Designing a nanobody against Anaplasma IF-3

This site on Anaplasma translation initiation factor IF-3 poses a mixed chemical problem: its largely helical surface places greasy side chains beside charged ones. A binder has to cover the former without stranding the latter away from water or polar partners.

Target sequence: MSSIGQARSSSLKELKFRLNIEDNDYNIKLNNLKGFIEKGNKVKVSIRFVGRELQYKEVGLGILDRLVNDTEGVARPESSPRMDGNVMSMVFGSKGSGSSSSSLQ

Starting nanobody: ELQLVESGGGLVQAGGSLTVSCAASGFISSDNLQHWSRQAPGKERELVATINSNGFKLYADTVKGRFTISRDNAKNTLYLQMNSLKPEDTAMYYCARNKERNLYDFYWGQGTQVTVSG

A model of the two together, with the target as the first chain:
């Protein structure tokens, strides 16, 4: 009943970041994120926290903040970061025209 | 060098409200991550709330729905509005900012004591 007519959908790619990601690996994944967005995909960025790393959720938020800043002009977050269990994630989509409508709550 | 000074702590009855603030002075990085942490006697530091440069907020589960982090960038001041306070919220509250682009290295304030009675 509700499944009619969807011949195509944009694909959701996933990029996994470590809490201790090194600059070189960060840049590789940043370029991949930009590339996926430019091809019309959405990208879920996820950070998995293990053990005592859960005490450093602010570091994960910092990585996501850096990604938002480094993708300015190409991508934008679709929502605030969310934390599900031990995984922090954020979905990026293409930069939209309604820039003021992206304000966070 | 960056200095952070917390204020607004005090004694409050359970169920009450309190706002603590953190004034920053000195060198201030434009890509900062700001947060409130707390430490009760004999316990490890606990992250309470974080706000990043893009305004994204994250709260500890123990304070969601009761605490609100906010900031005034013009005054370089970070705030924590605490509502529905419980005795378990009693702690020294610290504000922090990361040092420039080092996400593991923070400037910390001296703390402001919040004591919830009753």
């Amino acid at each position: 009943m509700s499944s009619i007519g969807q011949a195509r959908s944009s694909s959701l790619k996933e990029l996994k970041f470590r809490l201790n990601i090194e600059d070189n690996d960060y840049n590789i994944k940043l370029n991949n994120l930009k590339g996926f967005i430019e091809k019309g995909n959405k990208v879920k960025v996820s950070i998995r926290f293990v053990g005592r790393e859960l005490q450093y959720k602010e570091v994960g938020l910092g990585i996501l903040d850096r990604l938002v800043n480094d993708t300015e002009g190409v991508a934008r977050p679709e929502s605030s970061p969310r934390m599900d269990g031990n995984v922090m994630s954020m979905v990026f989509g293409s930069k939209g025209s309604g820039s003021s409508s992206s304000s966070l709550q | 060098e960056l200095q952070l000074v917390e204020s607004g702590g005090g004694l409050v009855q359970a169920g009450g409200s309190l706002t603590v603030s953190c004034a920053a002075s000195g060198f201030i990085s434009s890509d900062n991550l700001q947060h409130w942490s707390r430490q009760a006697p004999g316990k490890e530091r606990e992250l309470v709330a974080t706000i990043n440069s893009n305004g994204f907020k994250l709260y500890a589960d123990t304070v969601k729905g009761r605490f609100t982090i906010s900031r005034d960038n013009a005054k370089n001041t970070l705030y924590l509005q605490m509502n529905s306070l419980k005795p378990e919220d009693t702690a020294m509250y610290y504000c922090a900012r990361n040092k420039e682009r080092n996400l593991y290295d923070f400037y910390w304030g001296q703390g402001t004591q919040v004591t919830v009675s009753g």

Every structure here is computed, and every change in binding is a prediction rather than a measurement. Residues are numbered sequentially along each chain, not by an antibody scheme. Mutations are always in the nanobody, and each round is compared with the baseline, the best design so far.

1. N52 packs against target L61 and hydrogen-bonds to D65, F56 touches target V68, P77, P81 and M90, and binder K57 has no steady partner. How does N52S/F56L/K57V stack up against the starting design? Far ahead in predicted binding, so it becomes the baseline. S52 keeps the old contacts, L56 meets target L61, L64, D65 and M90, and V57 grazes target S80 and P81. Leucine may fit the helix better, though no mutation can take sole credit.

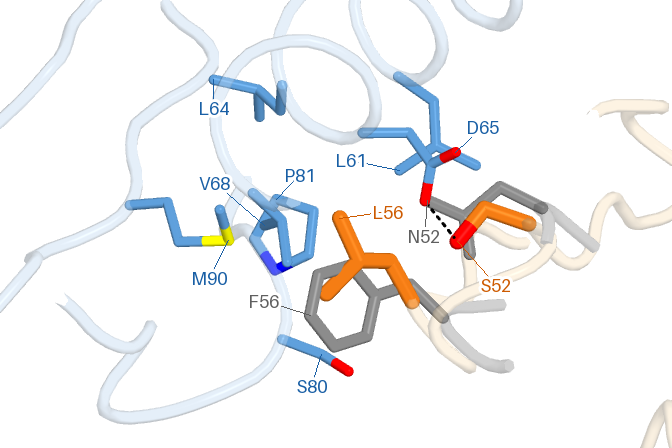
F56L and N52S, with old side chains gray, new ones orange and target residues, including L61, L64 and D65, blue. The close-ups each come from a single predicted structure, whose polar contacts are dashed; a bond that most other predictions lack is treated as absent in the text.

2. L33 touches target G62, N54 hydrogen-bonds to target D65 and N69, and Y104 rests on target Y56 and V59. Is there any benefit from L33H/N54S/Y104I? None: it is a large predicted liability. H33 only brushes the target, S54 misses target N69, and I104 holds no steady contact. These losses probably add up.

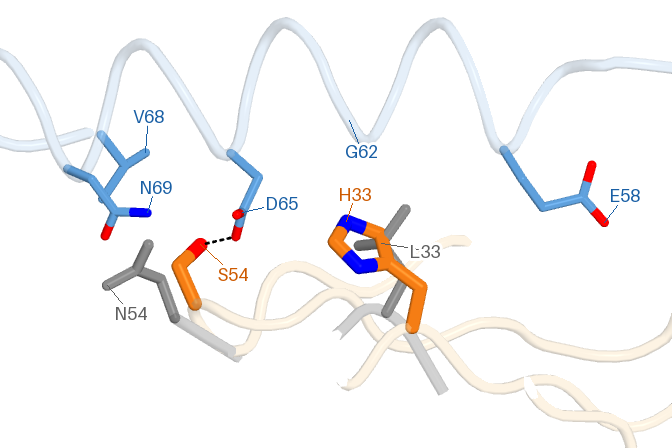
N54S and L33H beside target G62, D65 and N69.

3. L33 lies against target G62. Is there any penalty from L33I alone? No, it brings a predicted bonus and joins the baseline. I33 still touches target G62, while binder L58 loses target M88. The contacts do not explain the gain.

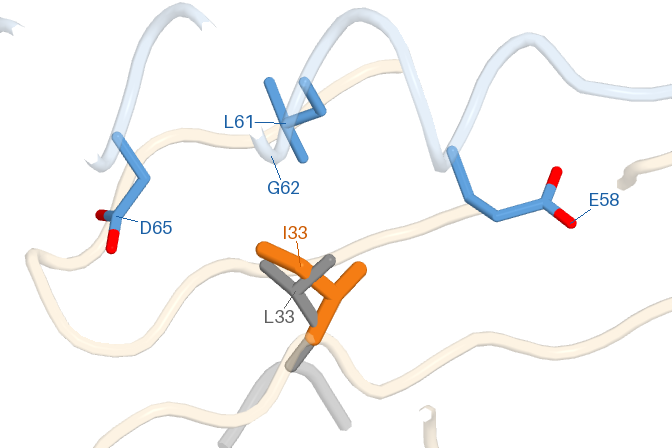
L33I beside target E58, L61, G62 and D65.

4. S52 contacts target L61 and D65, Y104 target Y56 and V59, and F106 target E58. Does S52R/Y104L/F106R strengthen or weaken the complex? It greatly weakens the modelled complex. No reliable pose emerges, but arginine may be too large for serine's place against the helix.

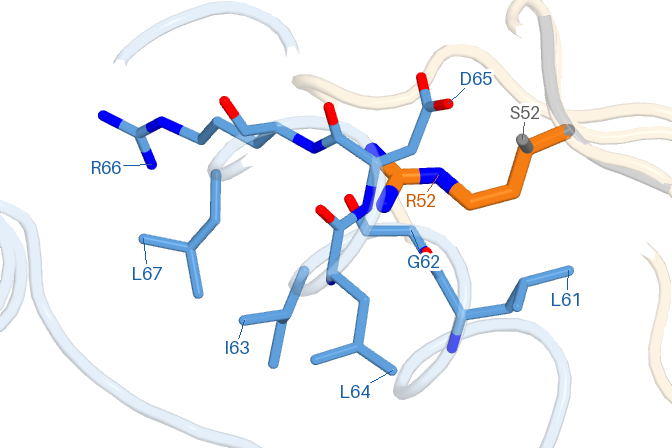
S52R laid onto the earlier pose, near target L61, G62 and D65.

5. I33 touches target G62, S52 hydrogen-bonds to target D65, and L56 covers target L61, L64 and M90. Is binding increased, decreased or unchanged by I33K/S52P/L56H? Sharply decreased, by prediction. The variant cannot be placed with confidence. Plausibly, polar replacements suit the packing sites poorly, and proline removes a hydroxyl while constraining the backbone.

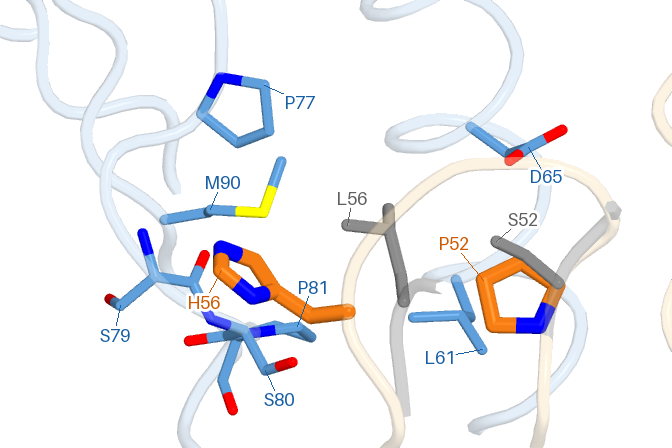
L56H and S52P laid onto the earlier pose, near target L61, D65 and M90.

6. T50 and S52 touch target L61, and L58 touches target K57 and M83. Does T50R/S52H/L58A make a weaker binder? Yes, it is predicted to be much weaker. Its pose is uncertain, so crowding by arginine and histidine, or lost packing at alanine, can only be suspected.

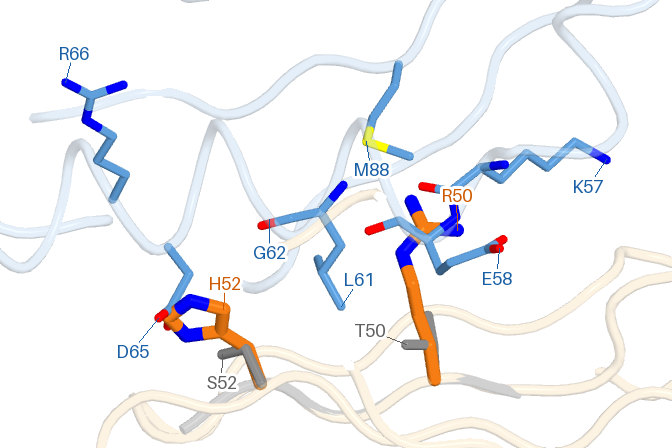
S52H and T50R laid onto the earlier pose, near target E58, L61 and D65.

7. S53 and N54 hydrogen-bond to target D65, N54 also to target N69, and L58 touches target K57 and M83. How does S53N/N54F/L58W compare with the baseline? It falls far behind in computed binding. N53 and F54 make no side-chain hydrogen bonds to the target, and W58 shifts to target L61. Depriving a carboxylate of its donors is probably costly.

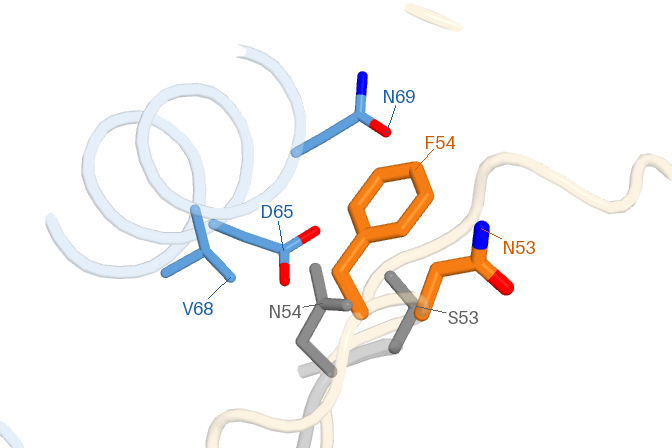
N54F and S53N beside target D65, V68 and N69.

8. N54 bonds to target D65 and N69, V57 has a backbone hydrogen bond with target S80, and Y104 covers target Y56 and V59. Does N54A/V57Y/Y104T offer any benefit? No, it is a predicted liability. A54 and Y57 keep the backbone bonds, so the likelier costs are asparagine's missing side-chain bonds and T104's lack of steady contact.

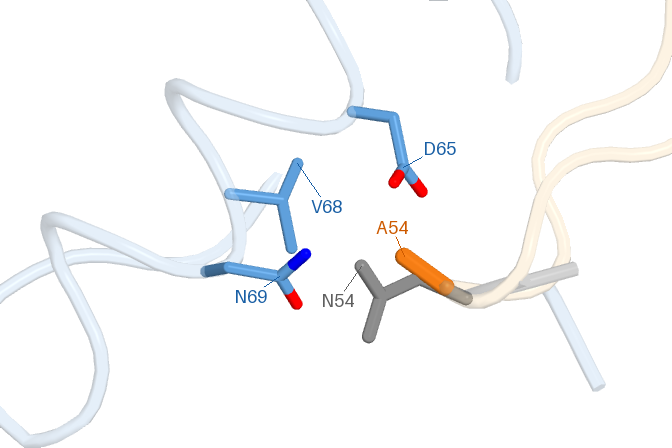
N54A beside target D65, V68 and N69.

9. D31 grazes target N69, S53 bonds to target D65, and L56 packs against target L61, L64, D65, P77 and M90. Does D31Y/S53Y/L56I carry a penalty? Yes, a heavy predicted one. Y31 gains a hydrogen bond to the backbone of target G62, but Y53 loses serine's bond and I56 reaches only target L61 and P81. Isoleucine's earlier branching may fit this patch poorly.

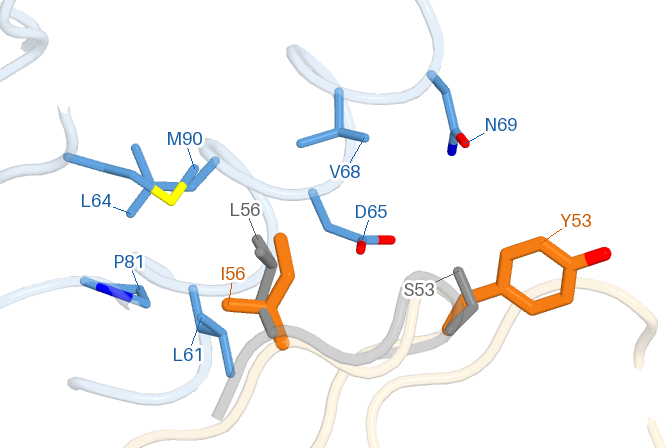
L56I and S53Y beside target L61, L64, D65 and M90.

10. N54 bonds to target D65 and N69, L103 touches target V59 and G62, and Y104 touches target Y56 and V59. Does N54Q/L103P/Y104K strengthen or weaken the complex? It weakens it in the model. Q54 keeps only the backbone hydrogen bond and its packing, perhaps because the extra carbon misplaces the amide. P103 and K104 touch just target V59.

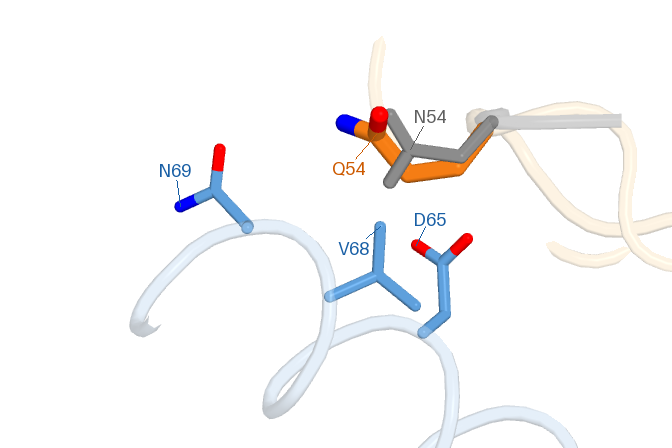
N54Q beside target D65, V68 and N69.

11. T50 touches target L61, Y104 target Y56 and V59, and F106 target E58. Does binding rise, fall or hold with T50N/Y104F/F106Y? Predicted binding falls steeply. N50 adds contact with target E58 and Y106 hydrogen-bonds to it, while F104 loses target Y56. These modest shifts do not explain so large a drop.

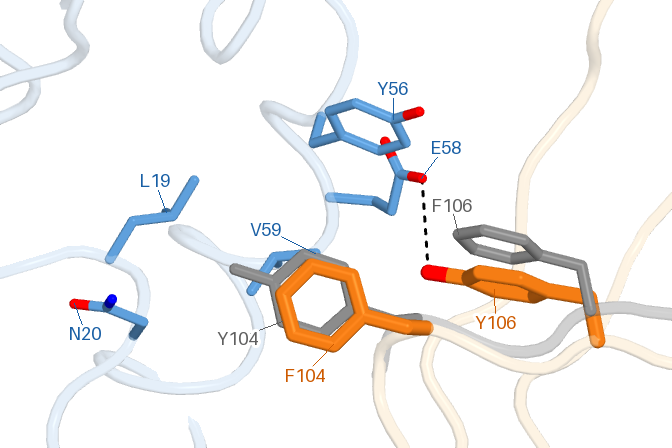
Y104F and F106Y beside target Y56, E58 and V59.

12. S29 and Q34 have no steady target partners, while L103 touches target V59 and G62. Does S29D/Q34L/L103P make a weaker binder? No, a stronger one by prediction, and all three mutations enter the baseline. D29 and L34 still lack partners and P103 keeps only target V59, but binder E100 now packs against target G62 and D65, despite sharing the aspartate's charge. Proline may reshape the CDR3 loop, although it also appears in the losing round 10 and its companions could matter.

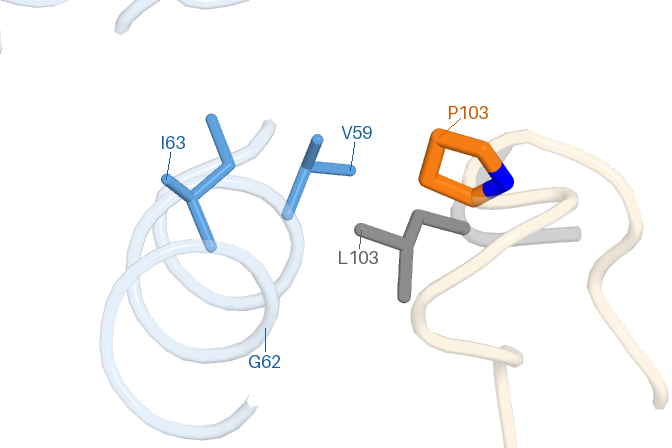
L103P beside target V59, G62 and I63.

13. E100 packs against target G62, D65 and R66, R101 lies near the like-charged target R66, and F106 touches target Y56 and E58. Where does E100L/R101V/F106H stand against the baseline? Behind it in predicted binding. H106 adds a hydrogen bond to target E58, but L100 and V101 hold no steady contact. Lost packing may outweigh the relief of charge repulsion.

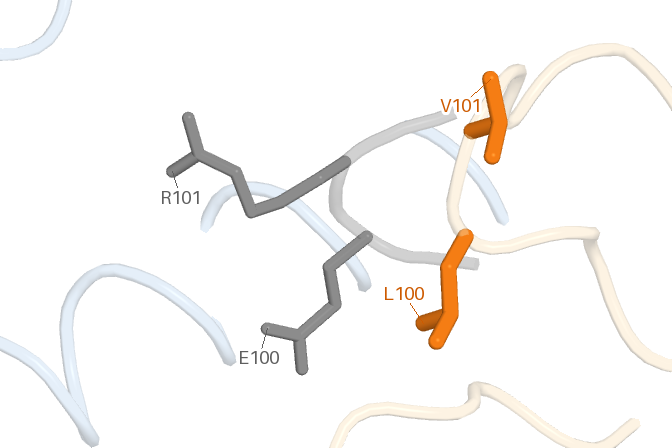
E100L and R101V, with the old binder laid onto the new pose and no target residues drawn.

14. S52 and S53 hydrogen-bond to target D65, and V57 has its backbone bond with target S80. Is anything gained from S52R/S53N/V57M? No, a large loss of binding is expected. As in round 4, a design carrying R52 has no dependable pose, which again suggests crowding.

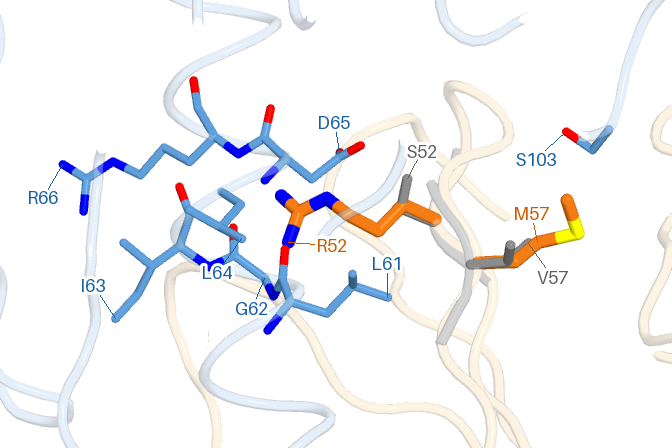
S52R and V57M laid onto the earlier pose, near target L61, G62 and D65.

15. Y104 rests on target Y56 and V59. Is there any penalty from Y104G? Yes, predicted binding drops. G104 makes no steady contact. This single mutation shows that the tyrosine contributes, probably through ring packing, though glycine may also loosen the loop.

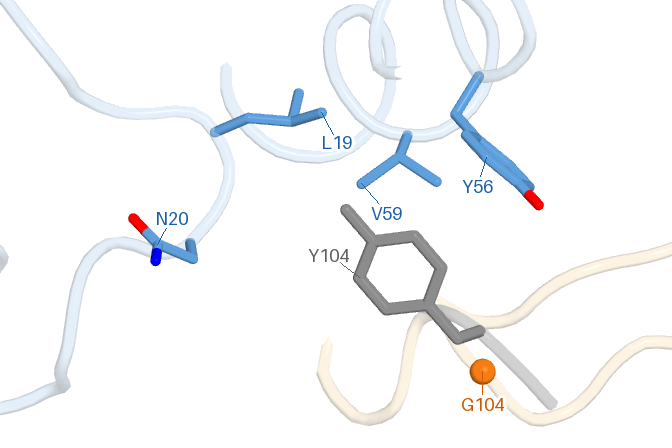
Y104G beside target L19, N20, Y56 and V59.

16. S53 bonds to target D65, V57 bonds to target S80, and N98 skims target E58 and V59. Does S53Y/V57A/N98Q tighten or loosen the complex? It loosens the predicted complex considerably. Q98 packs against target E58, but both hydrogen bonds disappear and binder L58 loses target M83. As in round 9, tyrosine seems unable to put its hydroxyl where serine does.

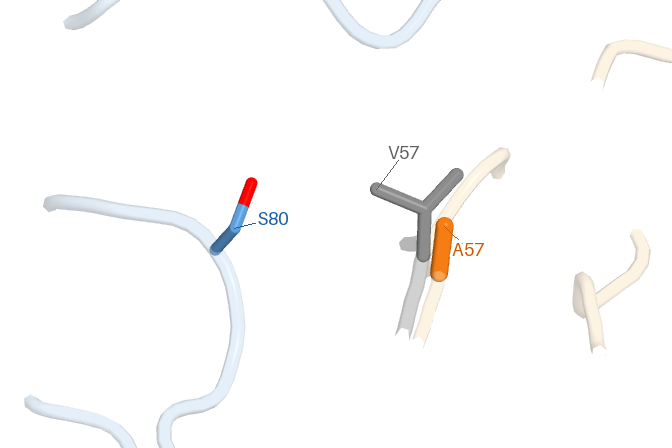
V57A beside target S80.

17. S52 bonds to target D65, P103 touches target V59, and Y104 covers target Y56 and V59. Does S52A/P103I/Y104N leave binding increased, decreased or unchanged? Greatly decreased, in the computation. A52 and I103 preserve their packing, but alanine cannot make serine's bond and N104 has no steady partner. Contacts with target S80 and M83 also vanish, so the cost is probably shared.

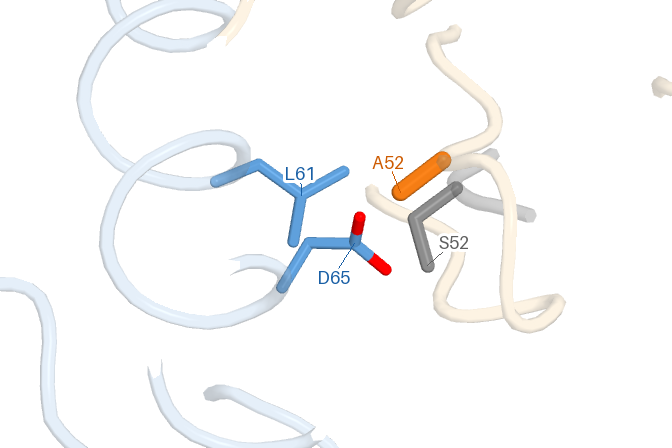
S52A beside target L61 and D65.

The best design is the baseline from round 12. It carries S29D, L33I, Q34L, N52S, F56L, K57V and L103P, and is predicted to bind far better than the starting nanobody.

Final sequence: ELQLVESGGGLVQAGGSLTVSCAASGFIDSDNILHWSRQAPGKERELVATISSNGLVLYADTVKGRFTISRDNAKNTLYLQMNSLKPEDTAMYYCARNKERNPYDFYWGQGTQVTVSG

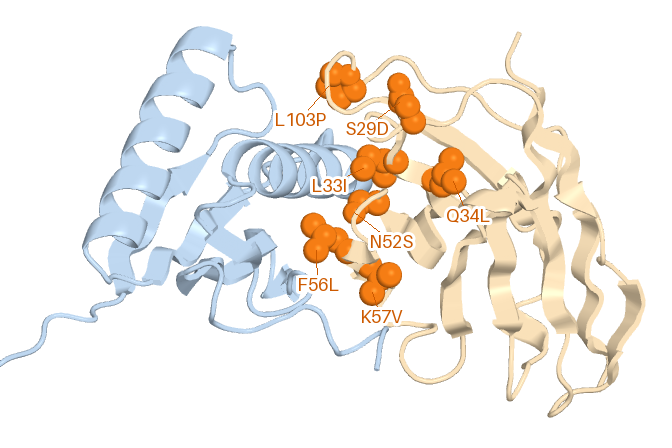
The final complex, with the target pale blue, the binder pale orange and side chains that differ from the start shown as orange spheres.

The predictions favor a binder that surrounds target D65 with small hydrogen-bond donors in CDR2: S52, S53 and N54, the last also reaching target N69. Beside them, they favor aliphatic packing, with L56 against target L61, L64 and M90, L58 against target K57 and M83, and I33 over target G62. Binder T50 adds contact with target L61, and V57 supplies a backbone bond with target S80.

In CDR3, the favored design places P103 and Y104 on target V59, the rings of Y104 and F106 on target Y56, and E100 against the helix. Only I33 and Y104 are supported by single mutations, so the other preferences are inferred from combinations. The predictions argue against bulky residues at binder positions 52 to 54, removing their hydrogen-bonding groups, replacing Y104, or assuming that a design improves simply because it sheds a like-charge contact.